Designing a nanobody against thioredoxin

This site on thioredoxin from Actinomycetes mixes greasy side chains with lysines and glutamines, across two helices and a neighboring strand. A binder has to fit that mixed surface while compensating any polar groups it takes out of water. All structures and binding outcomes here are computed predictions, not laboratory measurements.

Target sequence: MATMELTGENFKEAVSGSGTTVVDFWAAWCGPCRKFGPVFEKFADRHPGVLFGKVDIEAQPALAQAFQITSIPAVVAIRDKVVVYAKPGPLSEQALADLLARAESDAQA

Starting nanobody: DVQLQESGGGLVQAGGSLRLSCAASGSILRFDEQGWWRQAPGKEREFVARIILDILTQLADSVKGRFTISIDSAENTLALQMNRLKPEDTAVYYCFAATGSMYWGQGTQVTVSS

Modelled complex:
């Protein structure tokens, strides 16, 4: 419900509309990812107007390569088909909130 | 085998505009990722702009609001529209594309005079 599994089969449709999408690139073997995942899920529950997606880089290596993901967890934010944030490292709840605020502001365009 | 060829470089005054194009052998829509990097004298190559999965765009912070990247379906080219050019935009601009492997063009010189 709160987060959506993104794959090579659904990614383009998922991000094709207008609006904001935030993506967590992760893998099961990644300790920091297991700590970040619950933070990401909880934040998604509180922001139902934003699409929160997760990409398992072991299952979806082509997506990881297309975004040049070299270190996980990594967060990518997309607004209206523009990548507005793409960095490795987990984000706190406050950092995710700041990210959304900047993604929805014309000041970042 | 992918061959990329840039065009549209040249000399332009500060505040001016220039449009770069990149032609590819075969359909430009087959690439997972394509875009532009640039290299100024004495500096490392730096990211400028890209299109991901033919639908998402990303621009470097230094060019946001001034540059636009697009696919021109009618011409089968990747384009970089560069507006409000500054002297610091002076560089060799390289087209790149990826489908399994990464491919690069030969580069085109953009010179912005003050």

Numbering runs sequentially along each chain rather than by an antibody scheme, and every substitution is in the binder. At the start, binder I52, L53 and L56 in the CDR2 loop cover a patch that includes target F11, V15, A66 and F67. Binder D54 forms a salt bridge with target K12. Each candidate is made from, and compared with, the best so far, called the working design.

The first candidate is R50Q/Q58I. Binder R50 grazes target A66, F67 and Q68, while Q58 rests on target V83. The pair is expected to hurt. I58 still meets target V83, but Q50 makes no lasting contact and binder E33 stops packing against target Q68, so the longer arginine may support that edge.

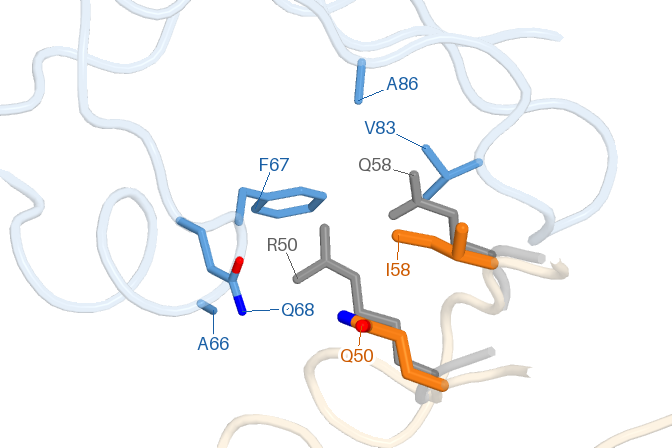
R50Q/Q58I near target F67, Q68 and V83, with old side chains gray, new ones orange and target residues blue. In every panel, a dashed line is a polar contact in that particular model; the text follows the consensus of the predictions, so the two can differ.

D32L/M102N replaces an aspartate with no stable partner and a methionine that brushes target Q68. This is expected to help, and it becomes the working design. L32 lies against target A62, Q65 and A66, while N102 makes only glancing contacts. Covering the helix's small alanines with leucine is the likelier source of the gain, though the substitutions are not tested apart.

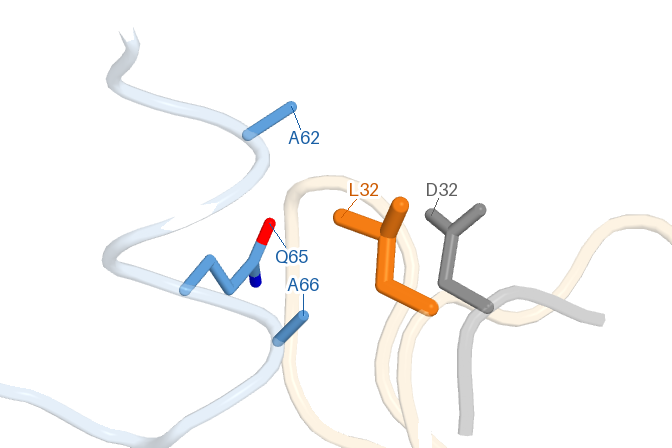
D32L beside target A62, Q65 and A66.

In I55T/L56Q, the old isoleucine touches target K12, and the leucine sits among target V15, F67, I78, K81 and V83. The change is expected to hurt badly. The binder adopts another pose, with T55 and Q56 hydrogen bonding to the backbone of target K81 and V83, respectively. Polar groups probably cannot replace the lost hydrophobic burial.

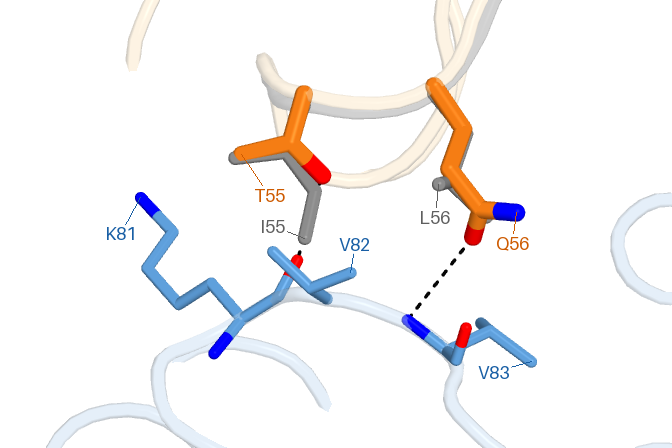
I55T/L56Q near target K81 and V83, with the old binder laid onto the new pose.

L32S/A98T alters the leucine on target A62, Q65 and A66, and an alanine that skims target Q65 and Q68. It is expected to hurt. S32 keeps only target A66 and T98 adds nothing substantial, suggesting that serine covers too little of the helix.

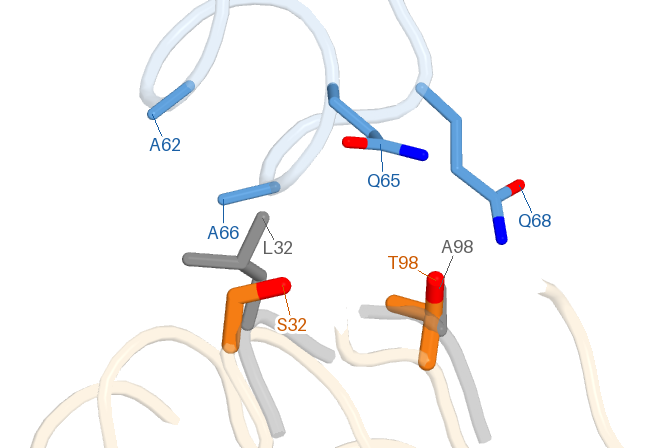
L32S/A98T with target A62, Q65, A66 and Q68.

L56I/A98R reshapes the leucine in the hydrophobic patch and enlarges the alanine near target Q65. Together they are expected to hurt. I56 gains target F11 but gives up K81 and V83. R98 hardly engages, and binder G100 loses its backbone hydrogen bond to target Q65, perhaps because the arginine disturbs the CDR3 loop.

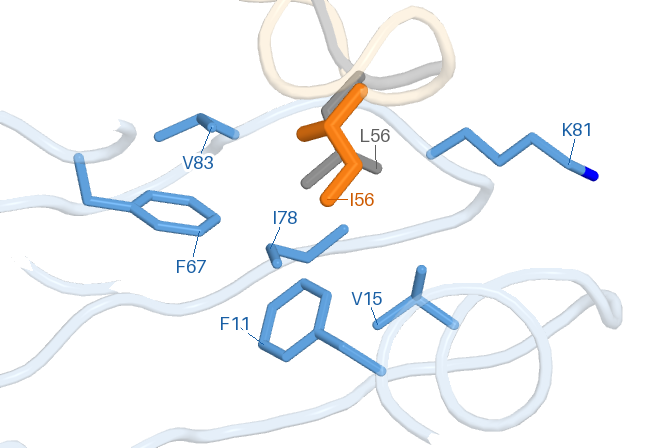
L56I among target F11, V15, F67 and I78.

Binder I52 lies on target A66 and F67, and Q58 on target V83. Changing them with I52Y/Q58D is expected to hurt greatly. Y52 keeps both partners and reaches target V83, which D58 now scarcely meets, and binder E33 loses its packing on target Q68. The ring may be too bulky, or the carboxylate poorly suited to a valine neighbor.

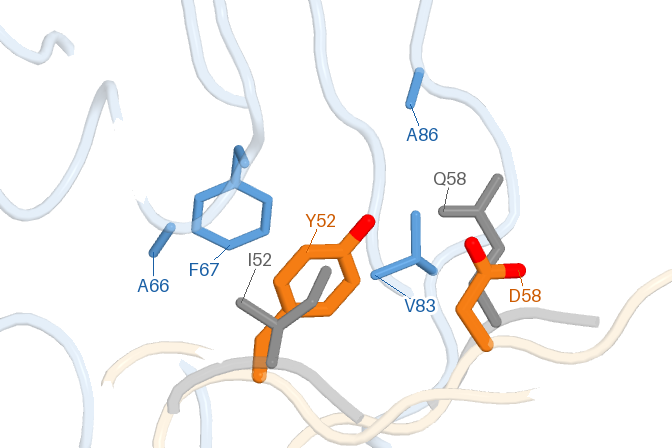
I52Y/Q58D near target A66, F67 and V83.

I52N/T57G/G100Q changes that same isoleucine and two residues with backbone hydrogen bonds, T57 to target K81 and V83, and G100 to target Q65. It is expected to hurt severely, and no reliable pose emerges. Lost hydrophobic surface and a floppier strand are plausible causes, but there are no contacts to check.

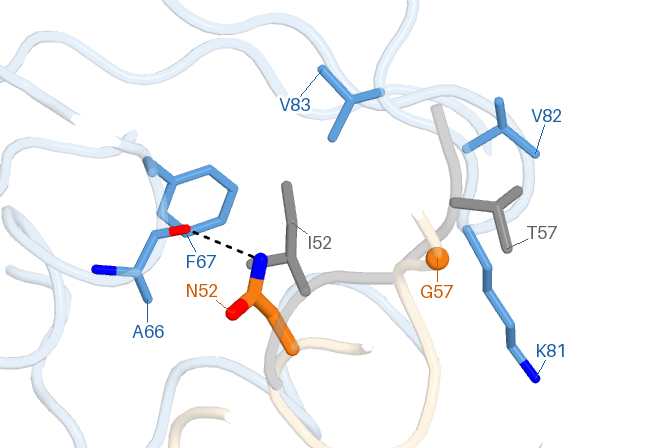
I52N/T57G with target A66, F67, K81 and V83.

L53D/L56Q replaces the leucine on target F11 and A66 and the one on the patch around target V15. This too is expected to hurt severely. The binder cannot be placed with confidence, probably because burying a charge and an amide against nonpolar groups is costly.

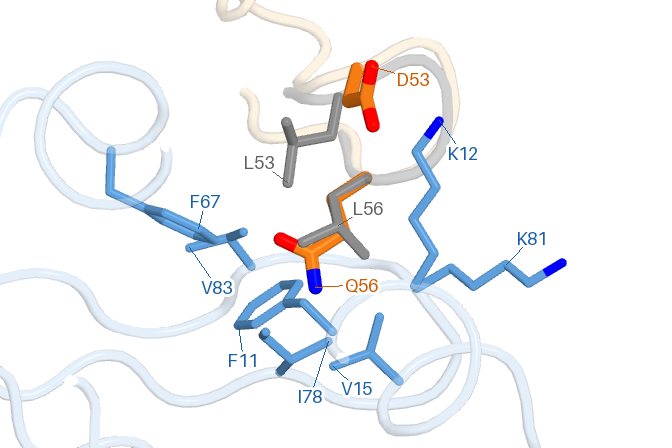
L53D/L56Q laid onto the earlier design's pose, near target F11, V15 and F67.

Next, L32G/I55L removes the side chain covering target A62, Q65 and A66 and reshapes the one against target K12. The candidate is expected to hurt. L55 adds target K81 and binder F31 reaches target A62, but G32 only brushes the helix and binder E33 loses its hydrogen bond to target Q68. The gains apparently fall short of the losses.

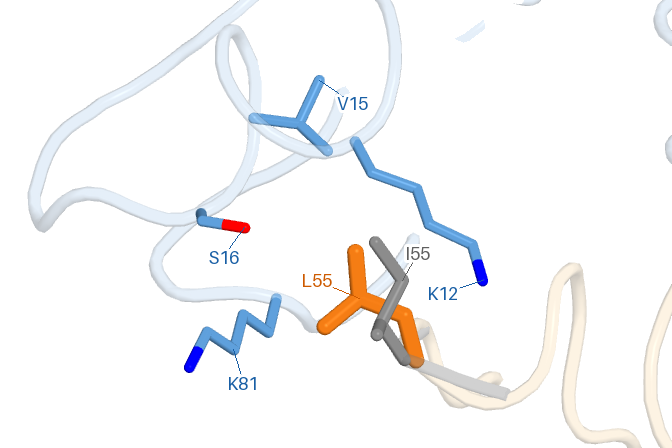
I55L near target K12 and K81.

L32T/L53S/D54L alters the leucines on target A62 and F11, respectively, and the aspartate paired with target K12. The combination is expected to hurt a great deal. No dependable pose remains to explain why, although shrinking two hydrophobic contacts at once is a reasonable suspect.

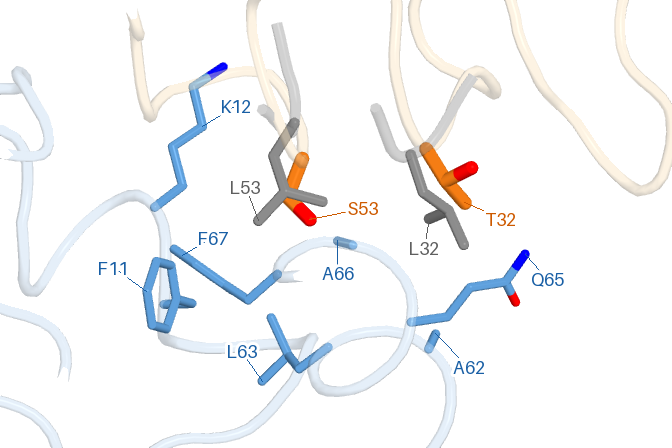
L32T/L53S with target F11, A62 and A66.

In A98W/G100A, the old alanine lightly touches target Q65 and Q68, and the glycine backbone bonds to target Q65. These substitutions are expected to hurt considerably. W98 leans on target Q65, but binder L32 loses that contact and A100 holds none. The large ring may displace its neighbors.

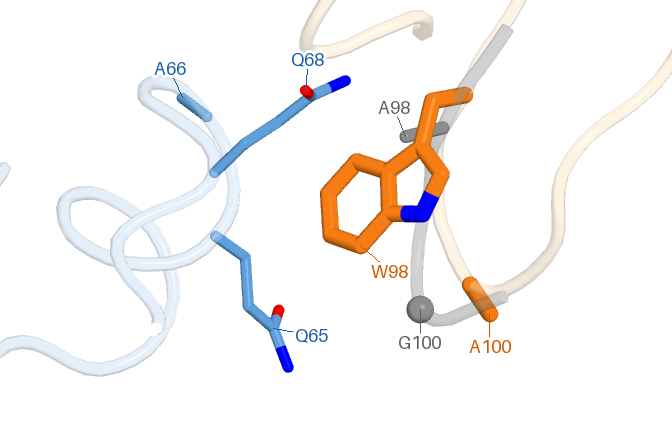
A98W/G100A beside target Q65, A66 and Q68.

E33L/T57N replaces the glutamate hydrogen bonded to target Q68 and the threonine paired with the target strand. It is expected to hurt. L33 contacts target A66 and Q68, binder R50 takes over the bond to Q68, and N57 preserves the backbone pairing. These contacts do not clearly explain the setback.

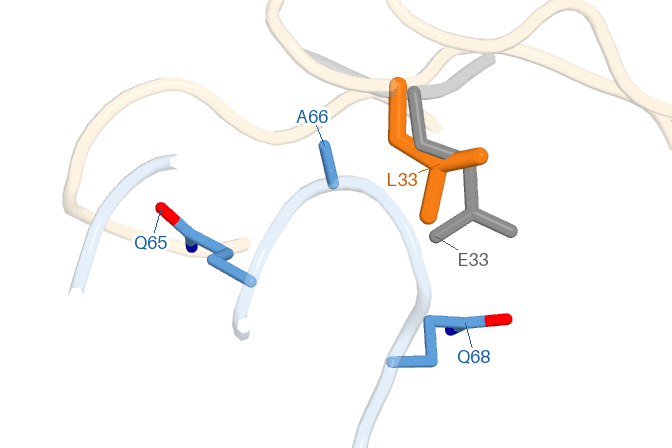
E33L near target A66 and Q68.

L56I/T57I/G100K varies the leucine on the hydrophobic patch, the strand-pairing threonine and the glycine bonded to target Q65. It is expected to make little difference, and the working design stays. I56 again reaches target F11, I57 and K100 retain the backbone bonds, and binder T99 adds one to target Q65. Such bonds can evidently survive a change of side chain.

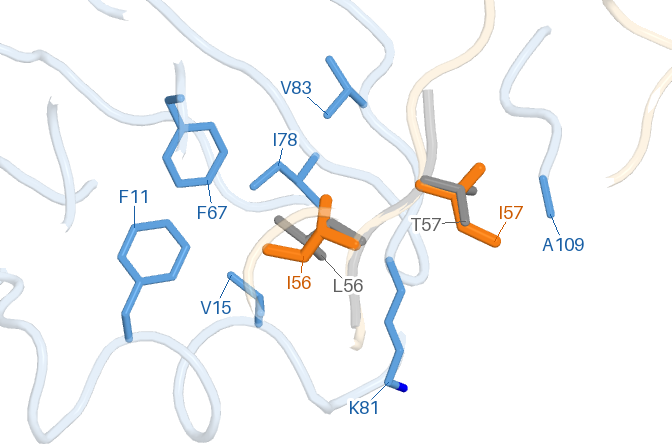
L56I/T57I with target F11, I78, K81 and V83.

L53V/Q58L/A98L changes the residues on target F11 and A66, on target V83, and near target Q65, respectively. The set is expected to hurt markedly. V53 trades target A66 for K12, and L58 disengages. L98 takes target Q65 and A66 while binder L32 loses both, which suggests competition for one surface.

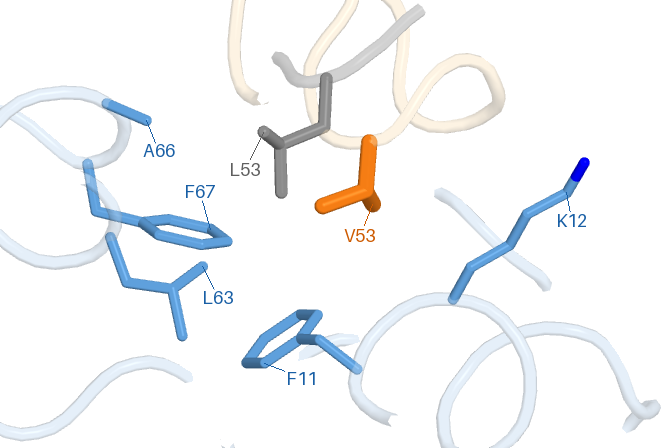
L53V near target F11, K12 and A66.

L32R/I55R puts arginines in place of the leucine on target A62, Q65 and A66 and the isoleucine on target K12. This is expected to hurt badly. In a different pose, R32 hydrogen bonds to target A14, T20 and T21, and R55 pairs with target E13. The charges seem to suit these polar partners more than the original site.

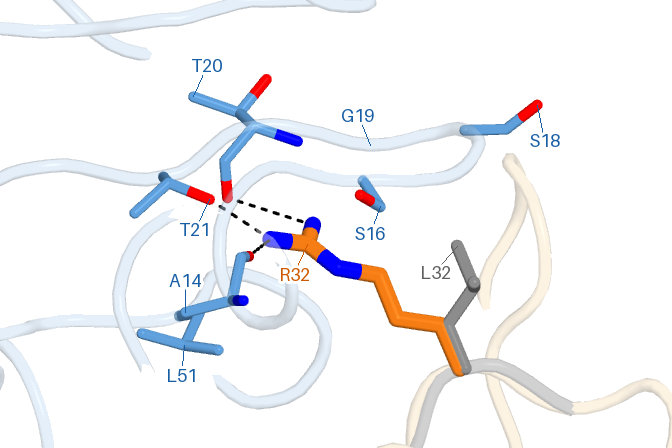
L32R near target A14, T20 and T21, with the old binder laid onto the new pose.

Binder E33 bonds to target Q68, and L53 covers target F11 and A66. Replacing them with E33R/L53H is expected to hurt greatly. R33 bonds to the backbone of target Q65, and H53 touches target F11, K12 and L63. Binder Q58 and G100 lose contacts, so accommodating the new side chains may unsettle the wider interface.

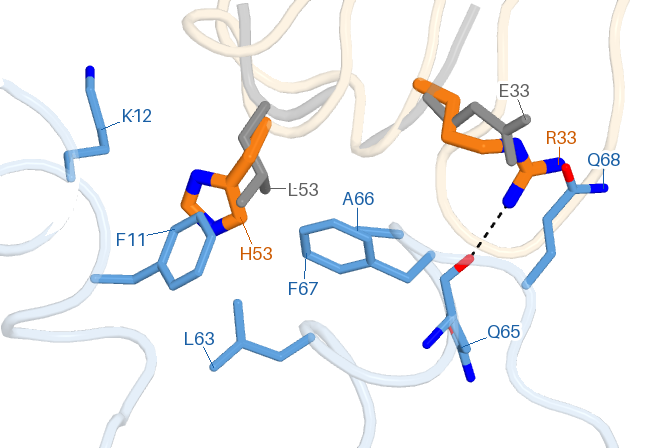
E33R/L53H among target F11, L63, Q65 and Q68.

E33S/I55E/L56I changes the partners of target Q68, target K12 and the hydrophobic patch. The trio is expected to help and joins the working design. S33 bonds to the backbone of target A66, E55 keeps target K12 while forming a salt bridge with target K81, and I56 meets target F11, V15 and I78. An acid between two lysines is an attractive explanation, but no substitution can be credited alone.

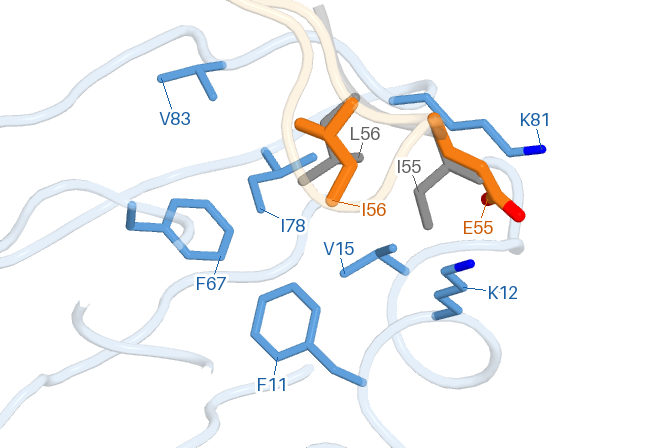
I55E/L56I with target F11, K12, I78 and K81.

R30S/G100S replaces an arginine without a lasting target contact and the glycine bonded to target Q65. It is expected to help, and both substitutions are carried forward. Neither serine engages much, yet new hydrogen bonds link binder R50 to the backbone of target F67, binder T99 to target Q65, and binder N102 to target Q68. The benefit may come indirectly, through resettled loops.

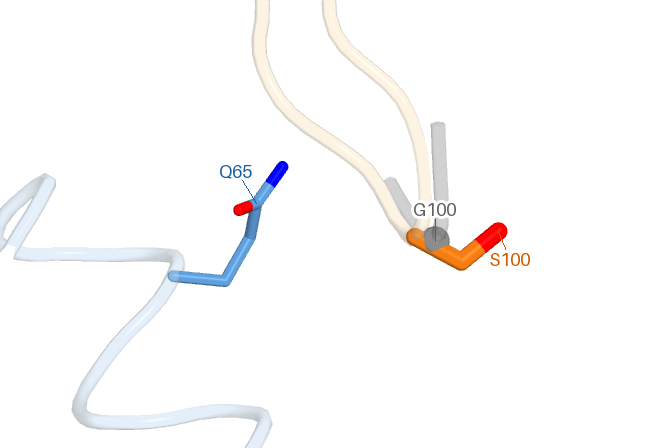
G100S beside target Q65.

Q58V/F96N alters the glutamine on target V83 and a phenylalanine against target Q68. The pair is expected to hurt substantially. V58 keeps its partner, but N96 has none, and binder S33 and R50 lose their bonds to the target backbone. The aromatic ring may brace this polar network.

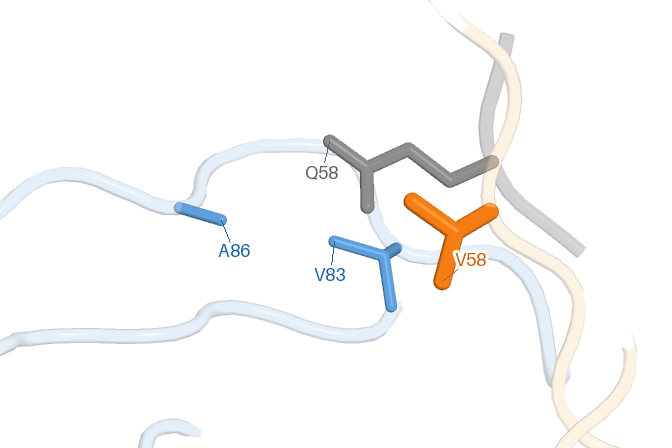
Q58V near target V83 and A86.

The best design overall carries R30S/D32L/E33S/I55E/L56I/G100S/M102N. It is predicted to bind far better than the start, with a confidently modelled interface.

Final nanobody: DVQLQESGGGLVQAGGSLRLSCAASGSILSFLSQGWWRQAPGKEREFVARIILDEITQLADSVKGRFTISIDSAENTLALQMNRLKPEDTAVYYCFAATSSNYWGQGTQVTVSS

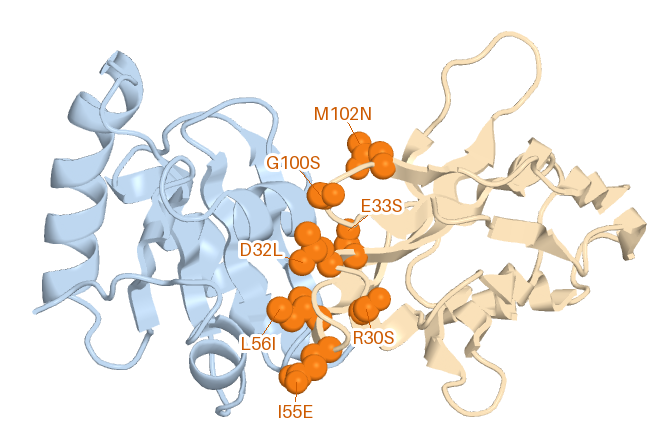
The final complex, with the target pale blue, the binder pale orange and side chains that differ from the start as orange spheres.

The predictions favor medium-sized aliphatic side chains at the center of this interface: binder L32 over target A62 and A66, I52 and L53 around target F67 and F11, and isoleucine or leucine at binder position 56 against target V15 and I78. Binder position 57 pairs its backbone with target K81 and V83, where threonine serves and isoleucine appears tolerated. At the rim, they favor binder E55 between the target's lysines, Q58 on target V83 and F96 on target Q68, with binder S33, R50, T99 and N102 supplying hydrogen bonds along target Q65 to Q68.

Because the substitutions come in groups, the cautions are inferences. The predictions disfavor polar or charged residues at binder positions 32, 52, 53 and 56, shrinking 32 or 53, adding bulk at 52 or 98, and removing the ring at 96.